User: Which surface of this Methanobrevibacter transcriptional regulator does the minibinder cover?

Target: MISKEEKLSLAAYVITSTYREKALTVLNENGTMIPKYIAEKCHVRSNHISKTLKELKTHDLIVCINEEAHKGRVYQITPLGCEIISLIPTIKGKTRTELNDLGEVEMK

Starting binder: DDDDDDDDDEEILVMALQAYIIVKFSPDLSKEEKKKFVDRAEEKIEERIKAHGGKNPRLRRRARNLIREAKRLVEEKEQ

In silico complex, binder last:
């Protein structure tokens, strides 16, 4: 399965971008969603959410359940995504000084 | 489409943070294994900087500082 180090790497990847963290959190809390509602829940622009969802999907943190659809693609967090979300509070608690200097509010 | 230099700077920062987090939080990696992760991350970061030049020197400096801190942690924990 995926190693502890790979999970730490994914967690670091997620926390580097507030958009990635917000979108993954929203999906973890709300289940299956379309991009418009994800963007609304995250309070971010649609173009940012599209890029963010592609990034998360590429790393298997979320899946699209209806890939064939031209409209209304629906996304869902994976078990790996849930596991990564569960690691974030511990990592952020122990690296807060370093993370504050990364501009966690606005990573593009 | 001026460029994707912001994406390259972000990837540089991600790689640096990944190396730092692995060194700090991995419980079972040896000093040599941790050094390998840091050295590989540094190599990729410098290759990316050389290839793209980046528009955000603050992010590049931040990434290099994270690598330096990761190297320091490796040397402090084990001999």
């Amino acid at each position: 399965m995926i190693s502890k180090e790979e999970k730490l790497s994914l967690a670091a990847y997620v926390i580097t971008s507030t958009y990635r963290e917000k979108a993954l959190t929203v999906l973890n809390e709300n289940g299956t969603m379309i991009p418009k509602y994800i963007a609304e829940k995250c309070h971010v622009r649609s173009n940012h959410i599209s890029k963010t969802l592609k990034e998360l999907k590429t790393h298997d943190l979320i899946v699209c359940i209806n890939e064939e659809a031209h409209k209304g693609r629906v996304y869902q967090i994976t078990p790996l995504g849930c596991e990564i979300i569960s690691l974030i509070p511990t990592i952020k608690g122990k690296t807060r000084t370093e993370l504050n200097d990364l501009g966690e509010v606005e990573m593009k | 489409d001026d460029d994707d230099d912001d994406d390259d700077d972000e990837e540089i920062l991600v790689m640096a943070l990944q190396a730092y987090i692995i060194v700090k939080f991995s419980p079972d990696l040896s000093k040599e294994e941790k050094k390998k992760f840091v050295d590989r991350a540094e190599e990729k970061i410098e290759e990316r900087i050389k290839a793209h030049g980046g528009k955000n020197p603050r992010l590049r400096r931040r990434a290099r500082n994270l690598i330096r801190e990761a190297k320091r942690l490796v040397e402090e924990k084990e001999q």

Expert: It covers a largely helical face, made of target residues E5 to R20 and I91 to L102, with K51 at one edge. The binder's first helix lies across it, placing L17, I21 and F25 against mostly nonpolar side chains. All structures and effects here come from computation, not experiment.

User: What does E10F+Y20F+K24H+F37S do to the binder?

Expert: Predicted binding is sharply reduced, and the model cannot place the binder reliably. The changes remove E10's salt bridge to target R20, Y20's hydrogen-bonding hydroxyl near target E98 and the lysine that bonds to target K94's backbone. F37 has no stable target contact but may support the fold.

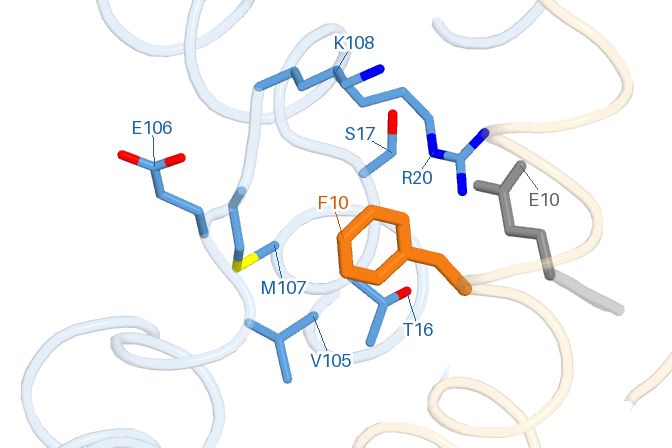
E10F near target T16, S17 and R20, with old side chains gray, new ones orange and target residues blue. Each close-up shows one of several predicted models, with close polar atoms joined by dashes; the description keeps to bonds found in a majority of the models.

User: And L17N+I21V+L29M?

Expert: Predicted affinity rises, making this the best design so far. N17 trades leucine's nonpolar contacts for a hydrogen bond to target T16. The smaller V21 keeps target L8 and A12 and adds I91, while M29 still rests against target E5. The helix may seat better, but no single change can be credited.

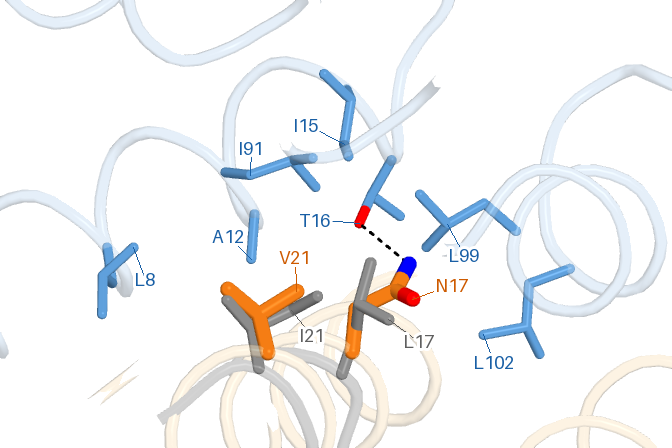
L17N and I21V among target L8, A12, T16 and I91.

User: What about D2F+N17Q?

Expert: The modelled interaction gets much weaker, with no dependable placement. D2 has no lasting target contact, whereas N17 bonds to target T16. Glutamine's extra carbon may put the amide out of register.

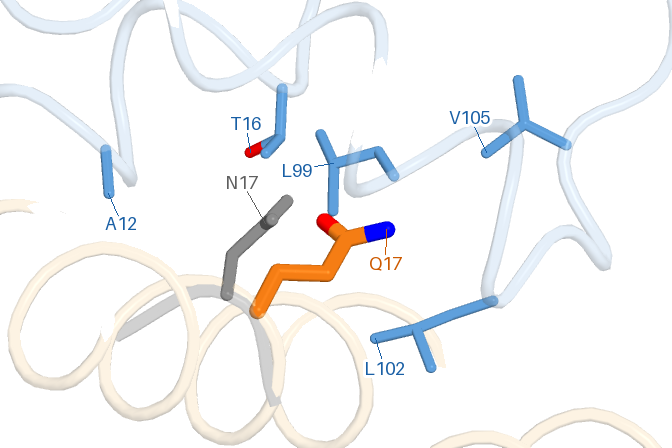
N17Q near target A12, T16 and L99.

User: How does E10D+L13M fare?

Expert: The modelled interface improves, and both changes are kept. D10 preserves the salt bridge to target R20, though it lies near the like-charged target E55. Position 13 leaves target L102 and only grazes T16. These contacts don't explain the gain.

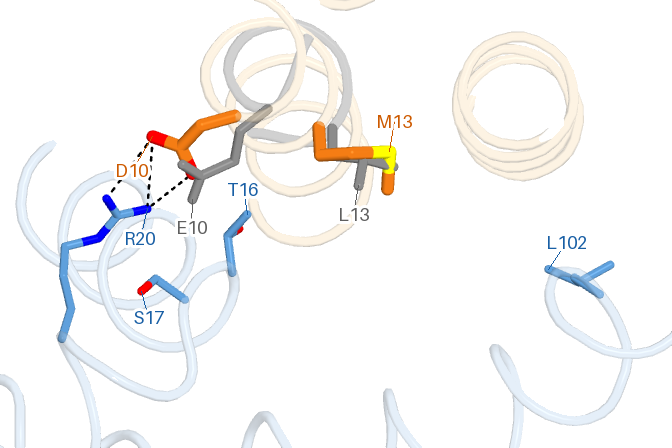
E10D and L13M with target T16, R20 and L102.

User: What happens with K24R+F25D+R62K+E69D?

Expert: Predicted affinity falls steeply, and the binding geometry becomes uncertain. F25D is the likeliest cause, putting a charge where a ring lay against target L8, I91 and K94. The other changes conserve charge, including at position 24, which was paired with target E98.

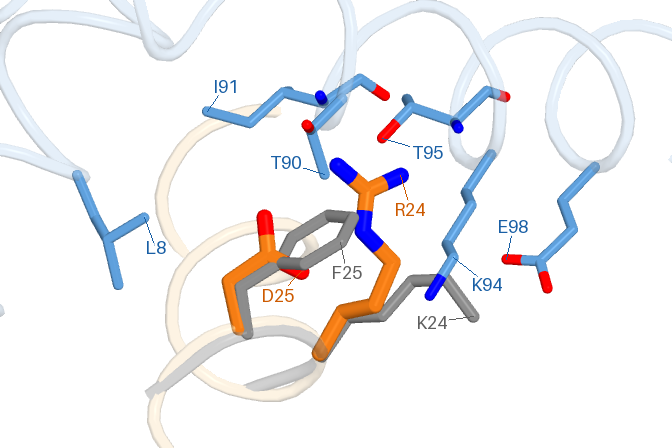
F25D and K24R overlaid on the earlier pose, near target L8, I91, K94 and E98.

User: And Y20L+N65A?

Expert: The pair is predicted to weaken binding greatly. Y20 touched target T95 and hydrogen-bonded to E98, and L20 does neither. Position 65, in the third helix, loses a glancing contact with target E106. The binder shifts, and its K24 loses the salt bridge to target E98, so that glutamate may be left poorly partnered.

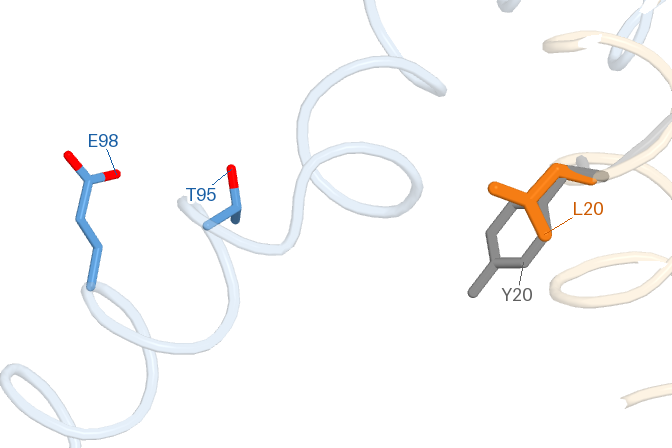
Y20L beside target T95 and E98.

User: What does D7Q+Q18L+R58K do?

Expert: The modelled interface deteriorates badly, leaving no trustworthy arrangement. Q7 cannot retain D7's salt bridge to target K51, and leucine cannot make Q18's hydrogen bond to the backbone of target S9. Either loss could matter, while R58 has no consistent target contact.

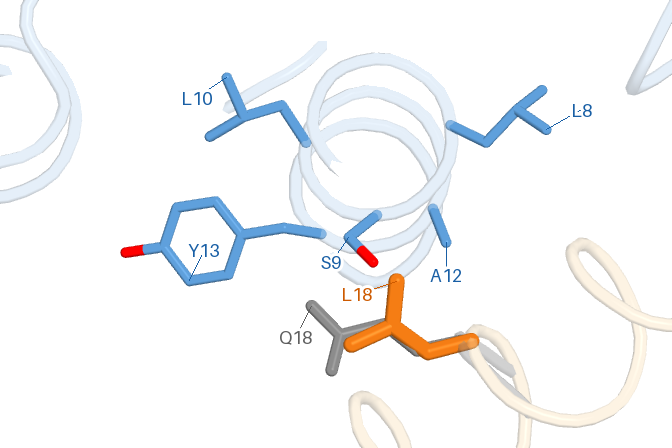
Q18L overlaid on the earlier pose, near target S9 and A12.

User: How about I22Q+R61E+E69R?

Expert: Predicted binding is greatly reduced, and the binder finds no clear position. I22, which lay against target E5 and L8, becomes polar. The third helix also takes two charge reversals, with E61 possibly repelling target E106 and R69 replacing a contact with target L102.

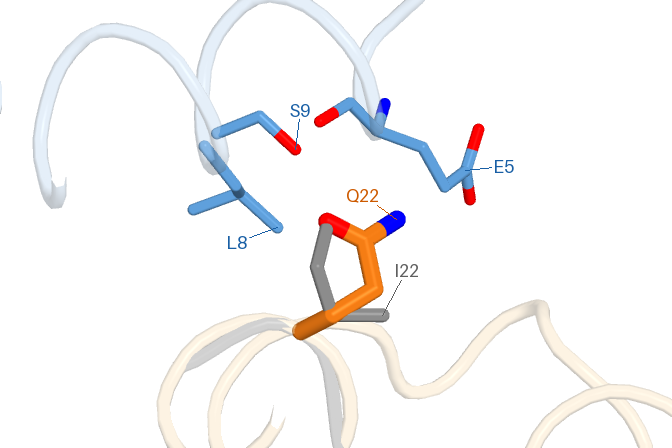
I22Q overlaid on the earlier pose, near target E5, L8 and S9.

User: And M15N+Y20L+K24L+E69L?

Expert: The modelled interaction gets stronger, so all four carry forward. L20 touches target T95, L24 exchanges a salt bridge for close contact with target K94, T95 and E98, and L69 reaches target L99 as well as L102. Position 15 stays off the interface. Y20L fared poorly before, so it probably depends on its neighbours: together the leucines can form a nonpolar patch, covering even the carbon stems of charged target residues.

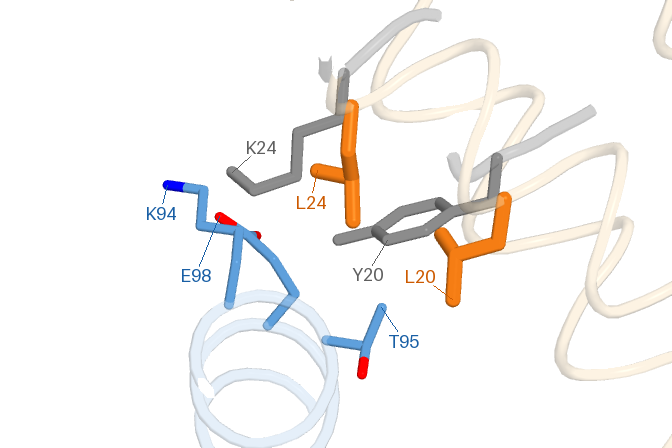
K24L and Y20L against target K94, T95 and E98.

User: What about N17W+V21I+R62S+L73A?

Expert: Predicted affinity falls. W17 touches target T16, T95 and L99 but gives up the hydrogen bond, and binder L24 loses target K94, suggesting that the bulky ring displaces the helix. I21 keeps valine's partners, while positions 62 and 73 have little target contact either way.

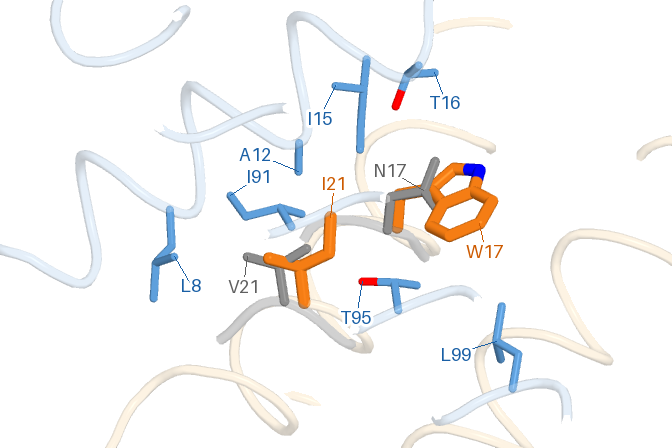
V21I and N17W among target L8, A12, T16, T95 and L99.

User: What comes of N65A+L66I+L73K?

Expert: Predicted binding is improved, giving a new best design so far. In the third helix, K73 forms a salt bridge with target E98, which leucine only brushed, plausibly replacing the one lost with K24. I66 and binder L20 now both meet target L99, while A65 merely skims the target.

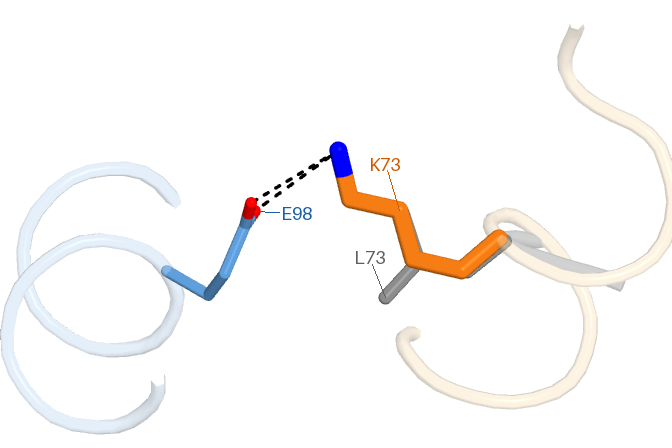
L73K beside target E98.

User: And D3Y+L24N+R68H?

Expert: The modelled interface deteriorates. N24 hydrogen-bonds to target E98 but loses T95, and binder L20 loses target T95 and L99, so a polar group seems to disrupt the leucine patch. H68 also gives up a salt bridge to target E106, and Y3 finds no stable partner.

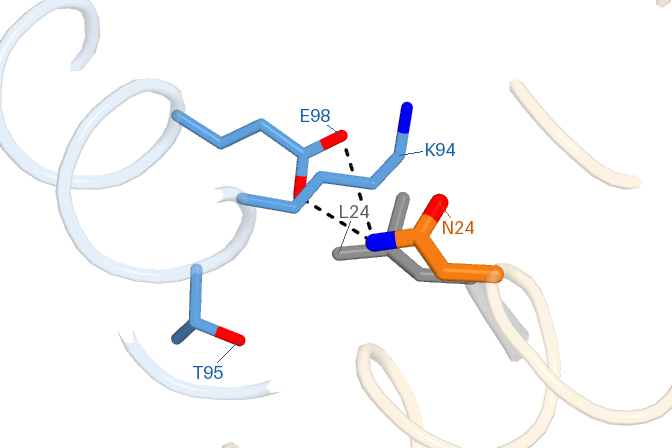
L24N near target K94, T95 and E98.

User: How does V14F+I22A+P27W fare?

Expert: It is predicted to weaken binding severely, with no reliable docking. V14 sits against target Y13 and T16, where phenylalanine may not fit. Alanine probably cannot fill I22's place by target E5 and L8, and W27 adds bulk to a loop at the interface's edge.

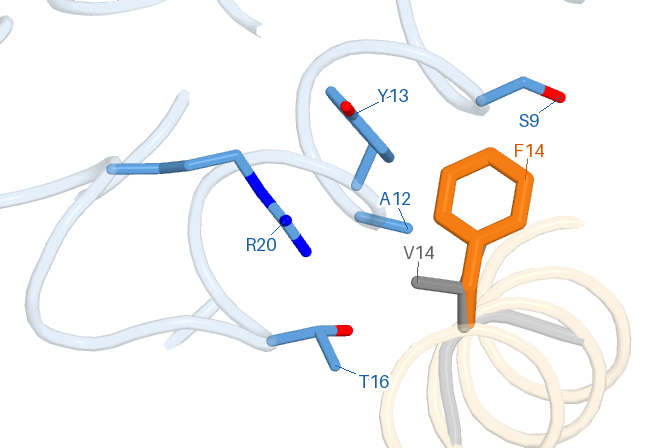
V14F overlaid on the earlier pose, near target Y13 and T16.

User: What about D1G+F25K+K73I?

Expert: Predicted affinity falls a long way, and the binder's placement is unresolved. Position 25 again becomes charged, this time beside target L8, T90, I91 and K94, while I73 cannot form the salt bridge to target E98. D1 has no regular target contact.

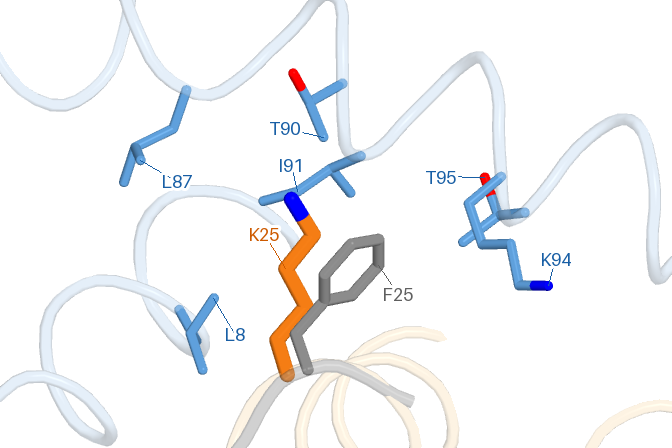
F25K overlaid on the earlier pose, among target L8, T90, I91 and K94.

User: And Q18I+F25A?

Expert: The modelled interaction gets weaker. A25 retains only target L8, losing T90, I91 and K94. I18 still touches target S9 but loses the backbone hydrogen bond and target A12. Both the ring and the amide look useful, though their effects cannot be separated.

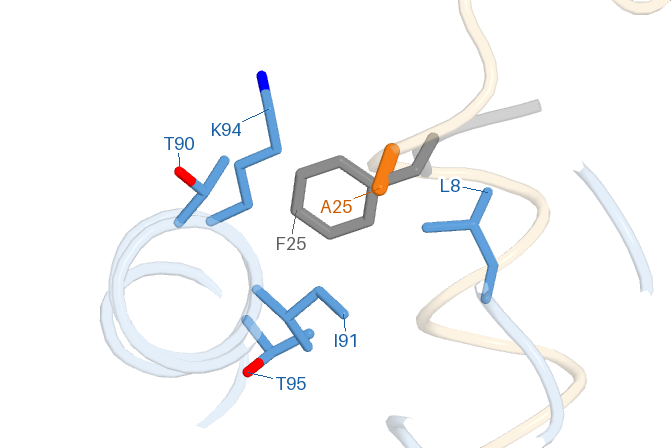
F25A with target L8, T90, I91 and K94.

User: What does D3Y+D10Q+P27E do?

Expert: It is predicted to strengthen binding and becomes the best design so far. Q10 replaces a salt bridge with hydrogen bonds to target R20 and the backbone of T16, and removes a negative charge near target E55. Y3 now lies against target T16, and binder D4 gains hydrogen bonds to target T18, while E27 holds no contact. Since Y3 found no partner earlier, Q10 may help the N-terminal loop settle.

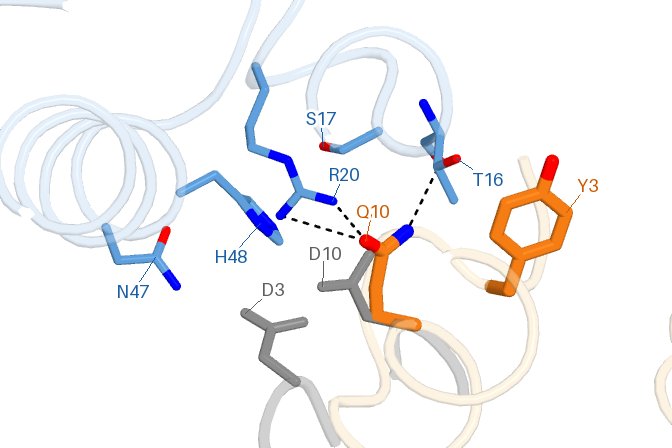
D10Q and D3Y near target T16, S17 and R20.

User: How about D4L+N17E+A65V?

Expert: Predicted binding is reduced. L4 loses the hydrogen bonds to target T18, and neighbouring binder D5 lets go of target Y19. E17 loses the bond to target T16 and sets a charge against nonpolar target A12 and I15. V65 remains peripheral.

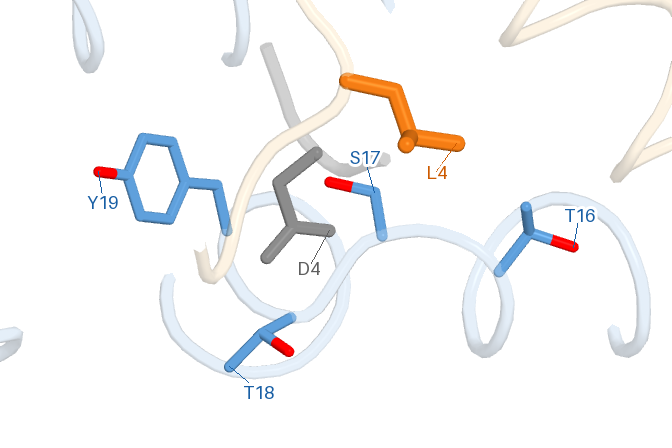
D4L near target T16, T18 and Y19.

User: And D4S+N17H+I22T+M29A?

Expert: The modelled interface deteriorates markedly. S4 fails to hold target T18 and Y19, and H17 makes only faint contacts in place of the bond to target T16. The smaller T22 and A29 both lose target E5, and T22 also loses L8, so the binder seems to loosen at both ends of its first helix.

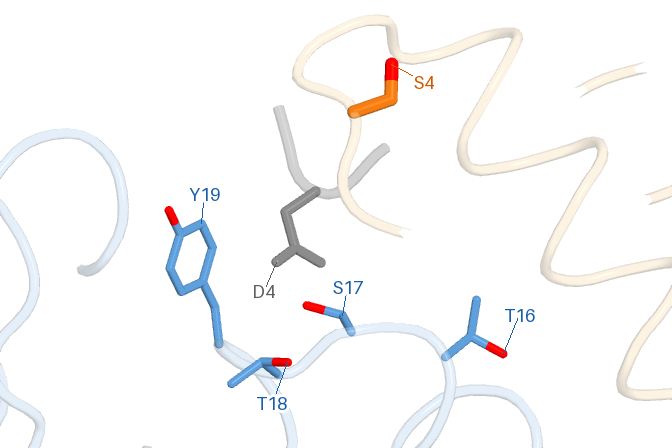
D4S near target T16, T18 and Y19.

User: What happens with Y3H+L24P+R68V?

Expert: The modelled interaction gets far weaker, with no well-defined complex. Proline probably distorts the first helix where L24 covered target K94, T95 and E98. H3 may also disturb the contact with target T16, whereas R68 by now has no steady partner.

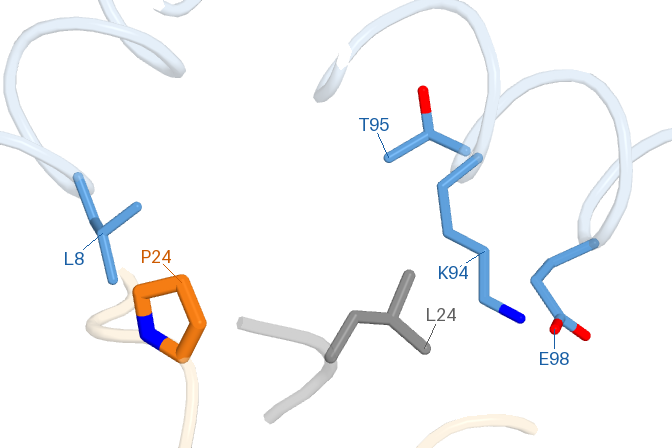
L24P overlaid on the earlier pose, near target K94, T95 and E98.

User: Which design is best overall, and what does this target want?

Expert: The variant that added D3Y+D10Q+P27E is best, with predicted binding much improved over the start and a confidently modelled interface.

Final binder: DDYDDDDDDQEIMVNANQALVIVLFSEDMSKEEKKKFVDRAEEKIEERIKAHGGKNPRLRRRARAIIRLAKRKVEEKEQ

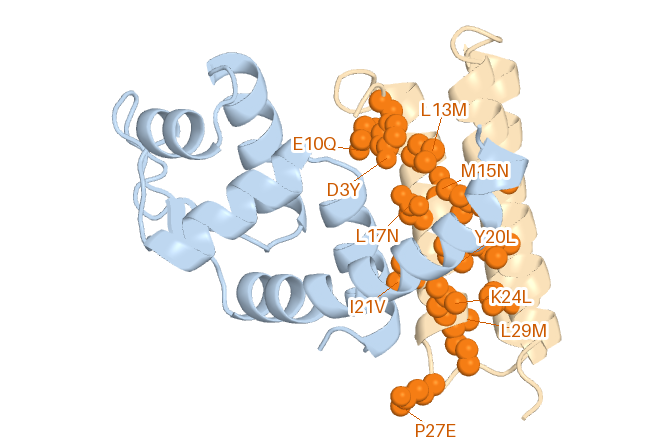
The final complex, with the target pale blue, the binder pale orange and side chains that differ from the start as orange spheres.

The predictions favor a first helix that mixes nonpolar contact with well-placed hydrogen bonds. Binder V21, I22 and F25 cover the region around target L8, while leucines at 20, 24 and 69 cover the stretch from target K94 to L102. Compact V14 fits against target Y13 and T16.

The favored polar groups are amides at binder positions 10, 17 and 18, bonding to target R20, T16 and S9, and aspartates at 4 and 5 for target T18 and Y19. Binder D7 and K73 supply salt bridges to target K51 and E98.

The predictions argue against charge or a small side chain at 25, bulk at 14, anything larger than asparagine at 17, small or polar residues at 22, and asparagine or proline at 24. Every variant combines changes, so these preferences are inferences, and as Y20L shows, a side chain's value can depend on its neighbours.